Student: The target is a PadR family transcriptional regulator from Bacillota: MKKDTGKTRYILLGLMSKRPQTGYSIKKSIENEFRHFWQESFGQIYPTLKLLVEQGLAETAETETVQNGRQTITYTITEKGWAELKRWLSEAPDVEKLRYEILLKVSFGTATDLDTIDQHLDAFIGRNEKALAEMEAFLVFFNGLDDQGCDRLGSELTALCGKYLYTAMKDWALAAKKKILDQKELEHETKNT

The starting design is a 94-residue minibinder: GKRHFDVDNDEDDPDLLILFNFLYIVASFYVHEKKGATATDEQIDSLAKKLIREAWKRFDPNDFPSLMALALKFFKHLVSKGELQELIDRLIRE

The two are predicted to dock like this:
Amino acid sequence: MKKDTGKTRYILLGLMSKRPQTGYSIKKSIENEFRHFWQESFGQIYPTLKLLVEQGLAETAETETVQNGRQTITYTITEKGWAELKRWLSEAPDVEKLRYEILLKVSFGTATDLDTIDQHLDAFIGRNEKALAEMEAFLVFFNGLDDQGCDRLGSELTALCGKYLYTAMKDWALAAKKKILDQKELEHETKNT
Amino acid sequence: GKRHFDVDNDEDDPDLLILFNFLYIVASFYVHEKKGATATDEQIDSLAKKLIREAWKRFDPNDFPSLMALALKFFKHLVSKGELQELIDRLIRE
């Protein structure tokens, strides 16, 4: 039995392994790059950073910005932190947990209100189309850069996964709408007979 | 439609927020390559905002179903002409 524990420490170690991080840059990475496959509570980020520093897995430096004299705390991974990250990366990932509320509503709602489910599917298609455009833009960006001096394979592969996922979910929703339309037409024909 | 851009004052536009966050990641790559350990979040935000303004100069937002679709066109255009790196280098100097 594998215990389901938080992954915040490994997300932070992973981000720091690529480059030094600030609280701002971590938030941007989680909100943008990772939000497509991982939801993370921002309330746990700073306490976890503090714990990583206390455990010797990360270290801090204060940096002053030239423009306004504001100080920024920068976090860097230590050798101990890198070793812990490598250990975690070698472990098999947990089995994925699928949580699509649209699927719950499709499962229960088509018996009572086809028009409302159809409207939910329209909104779902719209959300997937916007996310797909973002994944395609990331892929164009990664393919348009010279490969030298940049390790971007991990970011490219997760964007590619998003392209496939959002495409498949959009295609599913379009097929579901067609089945709803066919059901409505069948009910209309039965009523006329 | 009103399609103007002001990242400092237009924080409630979800389409613009998505675009800015995308461009922050793009800008972070370049600023860190040019400045290494001296890179700042302010420099990254500045480049992201400049990229939005450059896209706005070349493409009308009203011609696109979303600002991300505009960004896709913008980057495809620059990549096809081999001009992406040159534009980024200029914007960082400014």

Where do they meet?

Tutor: The structures and binding outcomes here all come from computation, not measurement. The binder's first helix lies against target A137, F138, F141 and L145, and also reaches R19, K28 and N32. Its second helix hydrogen-bonds to target T22 and Y24, while its third runs along the target from E134 to G144. Each candidate is compared with the template, the best design so far.

Student: Briefly: D41M+F75I and binding?

Tutor: No real effect is predicted, so the template stays. In the second helix, M41 still touches target Y24 but loses aspartate's hydrogen bond to T22, and binder D45 loses its bond to target Y24. In the third helix, I75 rests against target V140 and F141, where phenylalanine only grazes V140. Added nonpolar contact may offset the lost bonds.

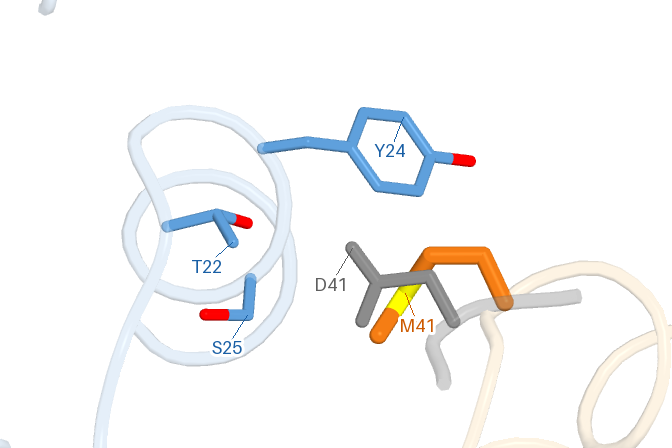
D41M beside target T22, Y24 and S25, with the old side chain gray, the new one orange and target residues blue. Throughout, dashed lines are the polar contacts of just the one model drawn; the discussion ignores those that don't recur across predictions.

Student: How's binding affected by F29D+K76A?

Tutor: It isn't, really, in the prediction. First-helix position 29 trades contact with target F141 and L145 for salt bridges to R19 and R152, while the short A76 in the third helix mostly lets go of target V140. Position 29 lies between greasy and positive residues, so either chemistry may serve.

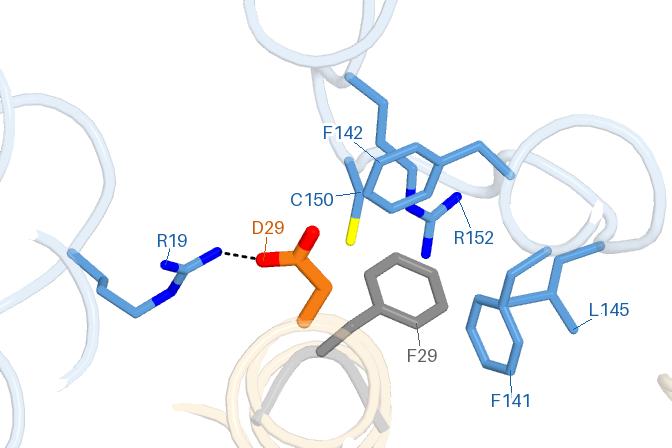
F29D among target R19, F141, L145 and R152.

Student: Is the M68L+K76I candidate a weaker or stronger partner for the target?

Tutor: Weaker, the prediction suggests. In the third helix, L68 meets target E134 as methionine does, but I76 only brushes V140. Alanine loosens that same contact in a candidate that holds steady, so the contacts don't readily explain this drop.

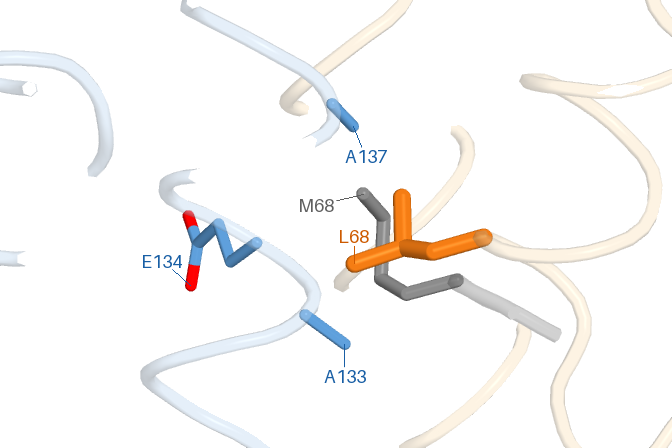
M68L near target A133, E134 and A137.

Student: What's the verdict on N9D+K49R?

Tutor: Neutral. Predicted binding is essentially unchanged. Position 9 is in a loop and 49 in the second helix, and neither has a lasting target contact before or after, which probably explains the tolerance.

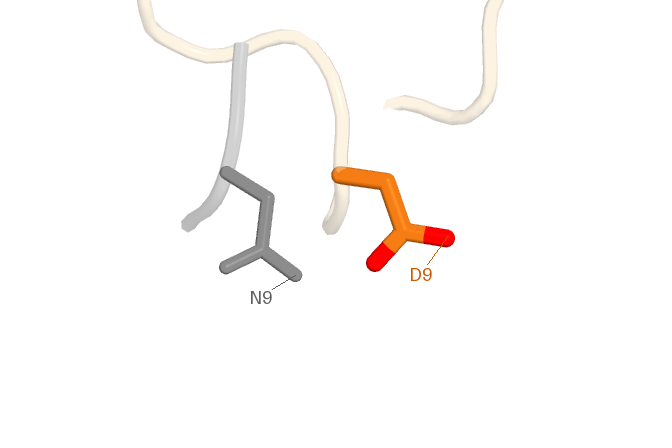
N9D, with the old binder laid onto the new pose and no target residue near enough to draw.

Student: Is binding to the target worse or better with F29N+K76R?

Tutor: Neither; it is computed to stay about level. N29 keeps phenylalanine's contact with target F141 but loses L145, and R76 leans on target V140 as lysine does. An aromatic ring at 29 seems dispensable.

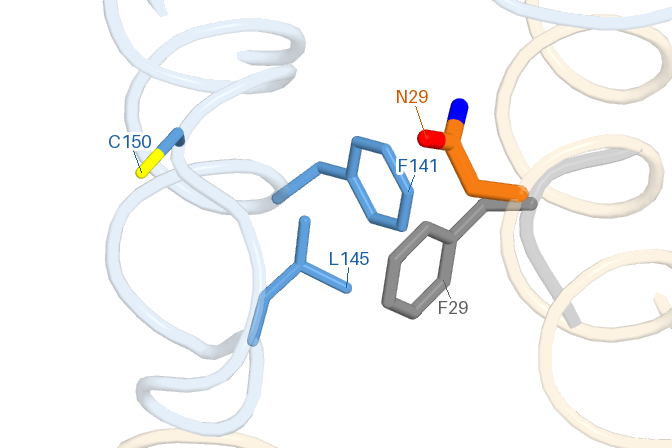
F29N beside target F141, L145 and C150.

Student: If N21E+D41Y were made, would binding suffer?

Tutor: Yes, predicted binding would suffer badly. In the template, first-helix N21 hydrogen-bonds to target K28 and, through a backbone bond, to N32, while binder D41 bonds to target T22. The candidate can't be placed reliably, so its contacts are unknown. Larger side chains may disrupt these polar fits, but neither swap can be blamed alone.

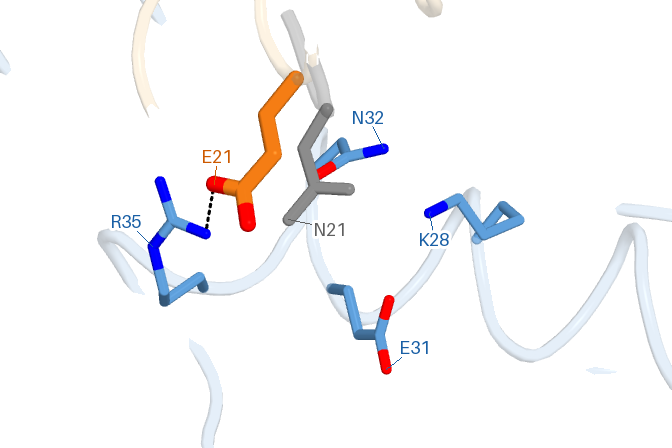
N21E with target K28, E31, N32 and R35.

Student: Briefly: K76E and binding?

Tutor: No effect to speak of, as modelled, so the starting design remains the template. Glutamate lies against target V140 just as lysine does. Since reversing the charge matters so little, the contact probably uses the side chain's carbon stem.

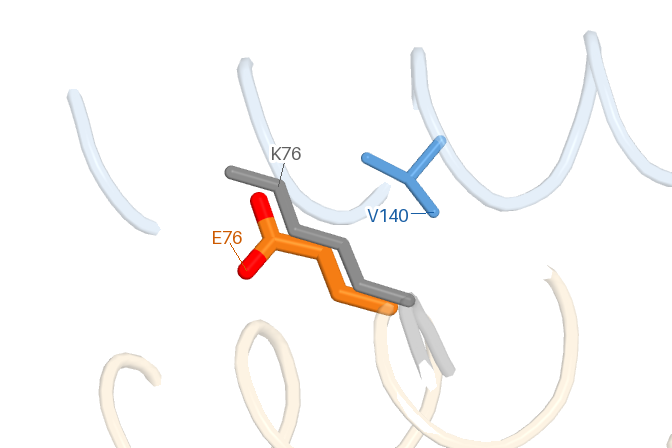
K76E next to target V140.

Student: How's binding affected by I18Q?

Tutor: Positively, by prediction, and this becomes the template. First-helix I18 skims target R35 and E134; glutamine skims only E134, and binder V79 picks up target V140. A polar side chain may suit these charged neighbours in this template, though such faint contacts explain little.

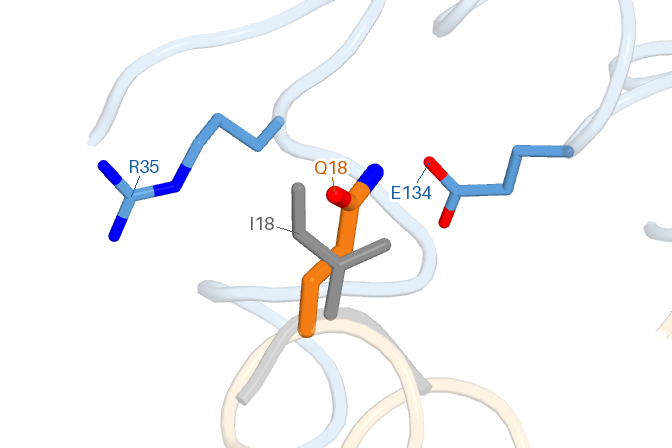
I18Q near target R35 and E134.

Student: Is the F75H candidate a weaker or stronger partner?

Tutor: Weaker, it appears from the model. Both rings touch target V140, but with histidine, binder F29, M68 and L72 lose contact with target C150, E134 and E136, respectively. The more polar ring may sit less well against valine and shift the interface.

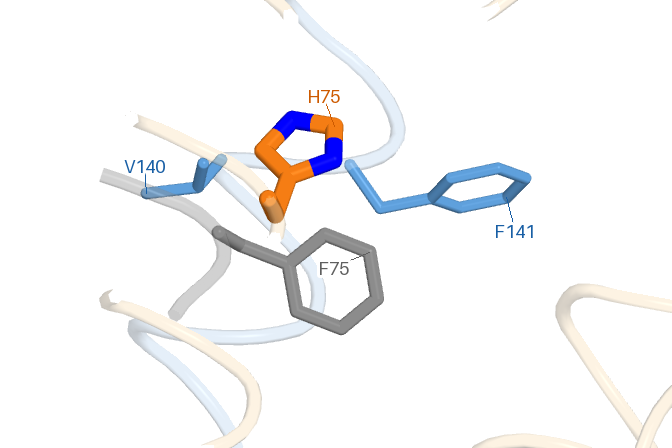
F75H beside target V140 and F141.

Student: What's the verdict on H32E+L84H?

Tutor: Unfavourable, with weaker predicted binding. First-helix E32 keeps histidine's contact with target R19 and adds a salt bridge. Fourth-helix H84 keeps leucine's contact with target G144 and hydrogen-bonds to its backbone. However, binder Y24 loses its packing against target S25, as does binder D41 against target T22. Perhaps the new bonds don't repay the cost of stripping water from polar groups.

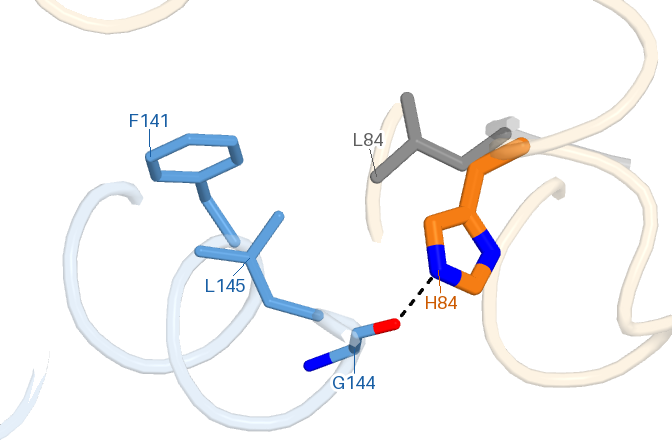
L84H near target F141, G144 and L145.

Student: Is binding worse or better with S66N+M68S?

Tutor: Far better, as computed, and both swaps join the template. Loop residue S66 has no stable partner, whereas N66 reaches target K130. S68 keeps methionine's contact with target E134 and adds K130 and A133. Target K130 also gains a salt bridge to binder D15 and a hydrogen bond to binder Q18, although binder F29 loses some packing. A small polar residue at 68 may let this region settle closer to the charged surface, but the gain belongs to the pair.

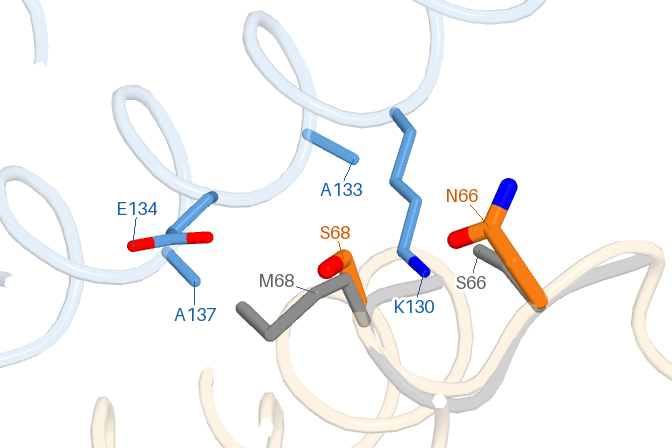
S66N+M68S with target K130, A133, E134 and A137.

Student: If F22V+E33R were made, would binding suffer?

Tutor: Yes, it is expected to suffer greatly. Both sit in the first helix. F22 covers target E134, A137 and F138; valine misses A137, and binder Q18 loses its hold on target K130. R33 touches target C150 as glutamate does, but puts positive charge near target R152. A packing gap, charge repulsion or both could be responsible.

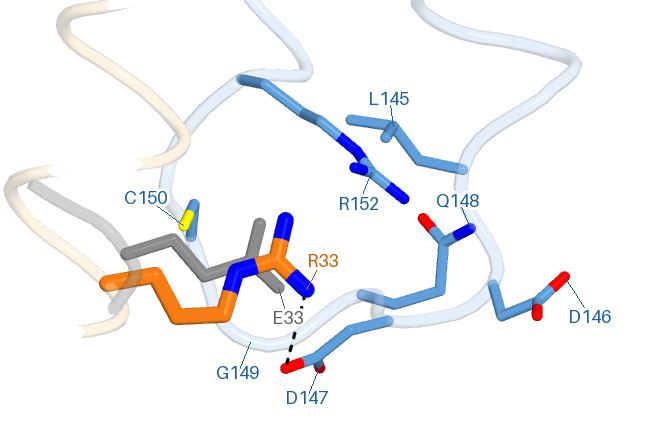
E33R beside target L145, D146, C150 and R152.

Student: Briefly: N66S and binding?

Tutor: Impairs it, in the prediction, so N66 stays. Serine still touches target K130, so the contacts offer no clear cause; asparagine's longer amide may simply fit better. This reversal shows that N66 contributes when S68 is present.

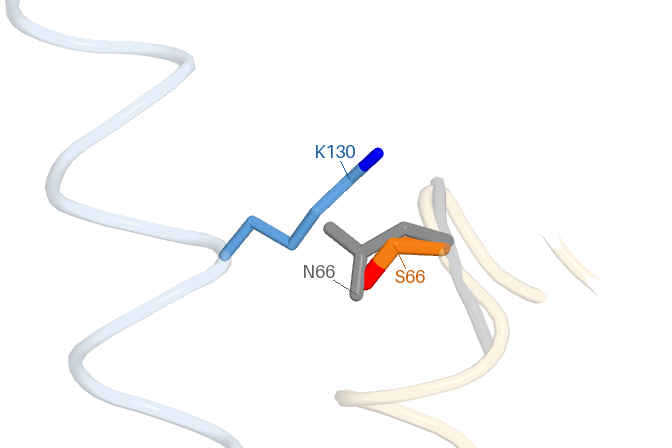
N66S next to target K130.

Student: How's binding affected by A69L?

Tutor: Hardly at all, as modelled, and the template stands. Third-helix A69 just reaches target A133, whereas leucine sits firmly against it, and binder E33 gains a salt bridge to target R152. Extra contact evidently doesn't guarantee a benefit.

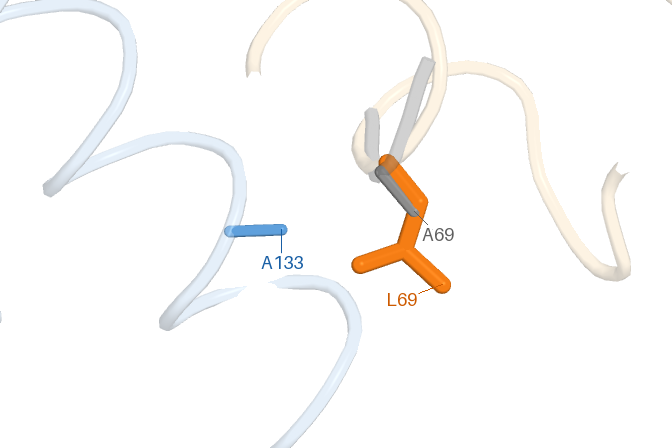
A69L next to target A133.

Student: Is the Q18I+K34V candidate a weaker or stronger partner?

Tutor: Stronger, by prediction, and it becomes the template. Restoring I18 gives up glutamine's hydrogen bonds to target K130 and E134, leaving only glancing contacts. Farther along the first helix, K34 has no steady partner, but valine nestles against target L145 and C150. Binder F29 and Y30 regain target F141, and binder S28 bonds to target R19. Valine's nonpolar fit plausibly drives the gain, since glutamine beats isoleucine in the starting design, but no candidate isolates K34V.

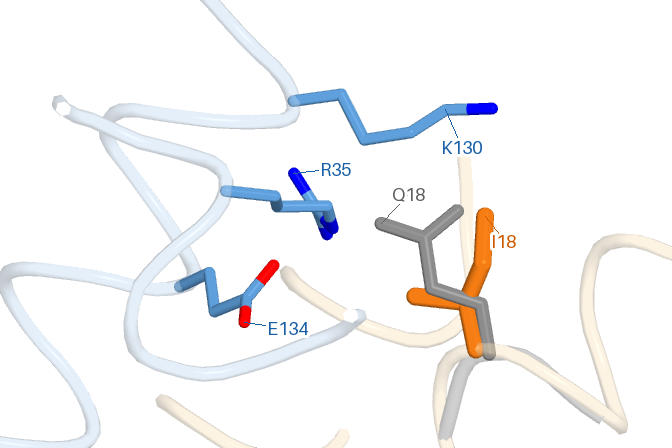
Q18I near target R35, K130 and E134.

Student: What's the verdict on E33Y+K76M?

Tutor: Neutral, with predicted binding about the same, so neither swap is kept. Y33 replaces a salt bridge to target R19 with contact to K18 and a hydrogen bond to its backbone. M76 retains target V140, while binder V34 loses target C150. The gains and losses may cancel.

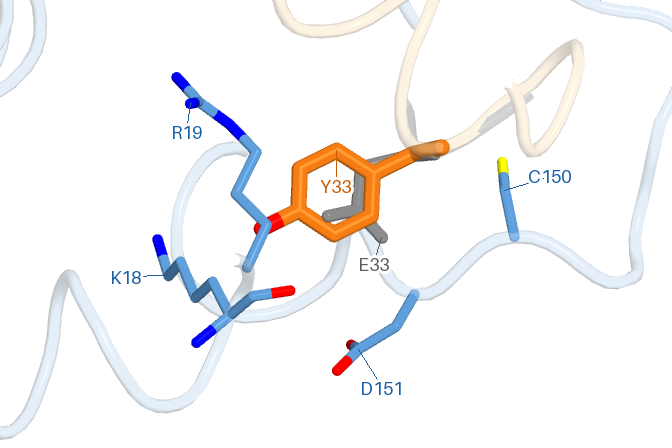
E33Y among target K18, R19, C150 and D151.

Student: Which design is best overall?

Tutor: The one carrying K34V+S66N+M68S, with isoleucine back at 18. It is predicted to bind far better than the start, with a confidently modelled interface. Its sequence is: GKRHFDVDNDEDDPDLLILFNFLYIVASFYVHEVKGATATDEQIDSLAKKLIREAWKRFDPNDFPNLSALALKFFKHLVSKGELQELIDRLIRE

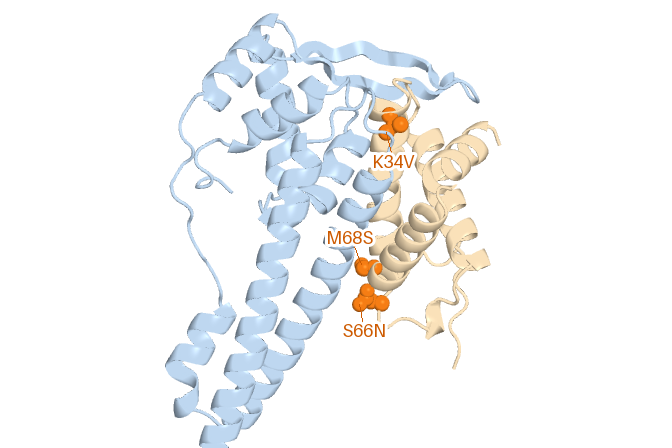
The whole complex, with the target pale blue, the binder pale orange and the K34V+S66N+M68S side chains as orange spheres.

Student: So what does this target want from a binder?

Tutor: The predictions favour a nonpolar core with polar edges. Binder F22, I25, V26 and Y30 cover the patch formed by target A137, F138, F141 and L145, and a compact nonpolar residue at 34 extends that cover to target C150. Binder L72, F75, V79 and L84 line the target from E136 to G144. At the edges, they favour asparagine at 66 with serine at 68, near target K130 and E134, and keeping the short hydrogen-bonding side chains of binder N21 and D41.

Binder positions 29 and 76 appear permissive, and the choice at 18 may depend on the rest of the design. The predictions argue against histidine at 75 and serine at 66. They also disfavour M68L+K76I, H32E+L84H and, most strongly, N21E+D41Y and F22V+E33R, though each of those warnings applies to the pair of swaps together.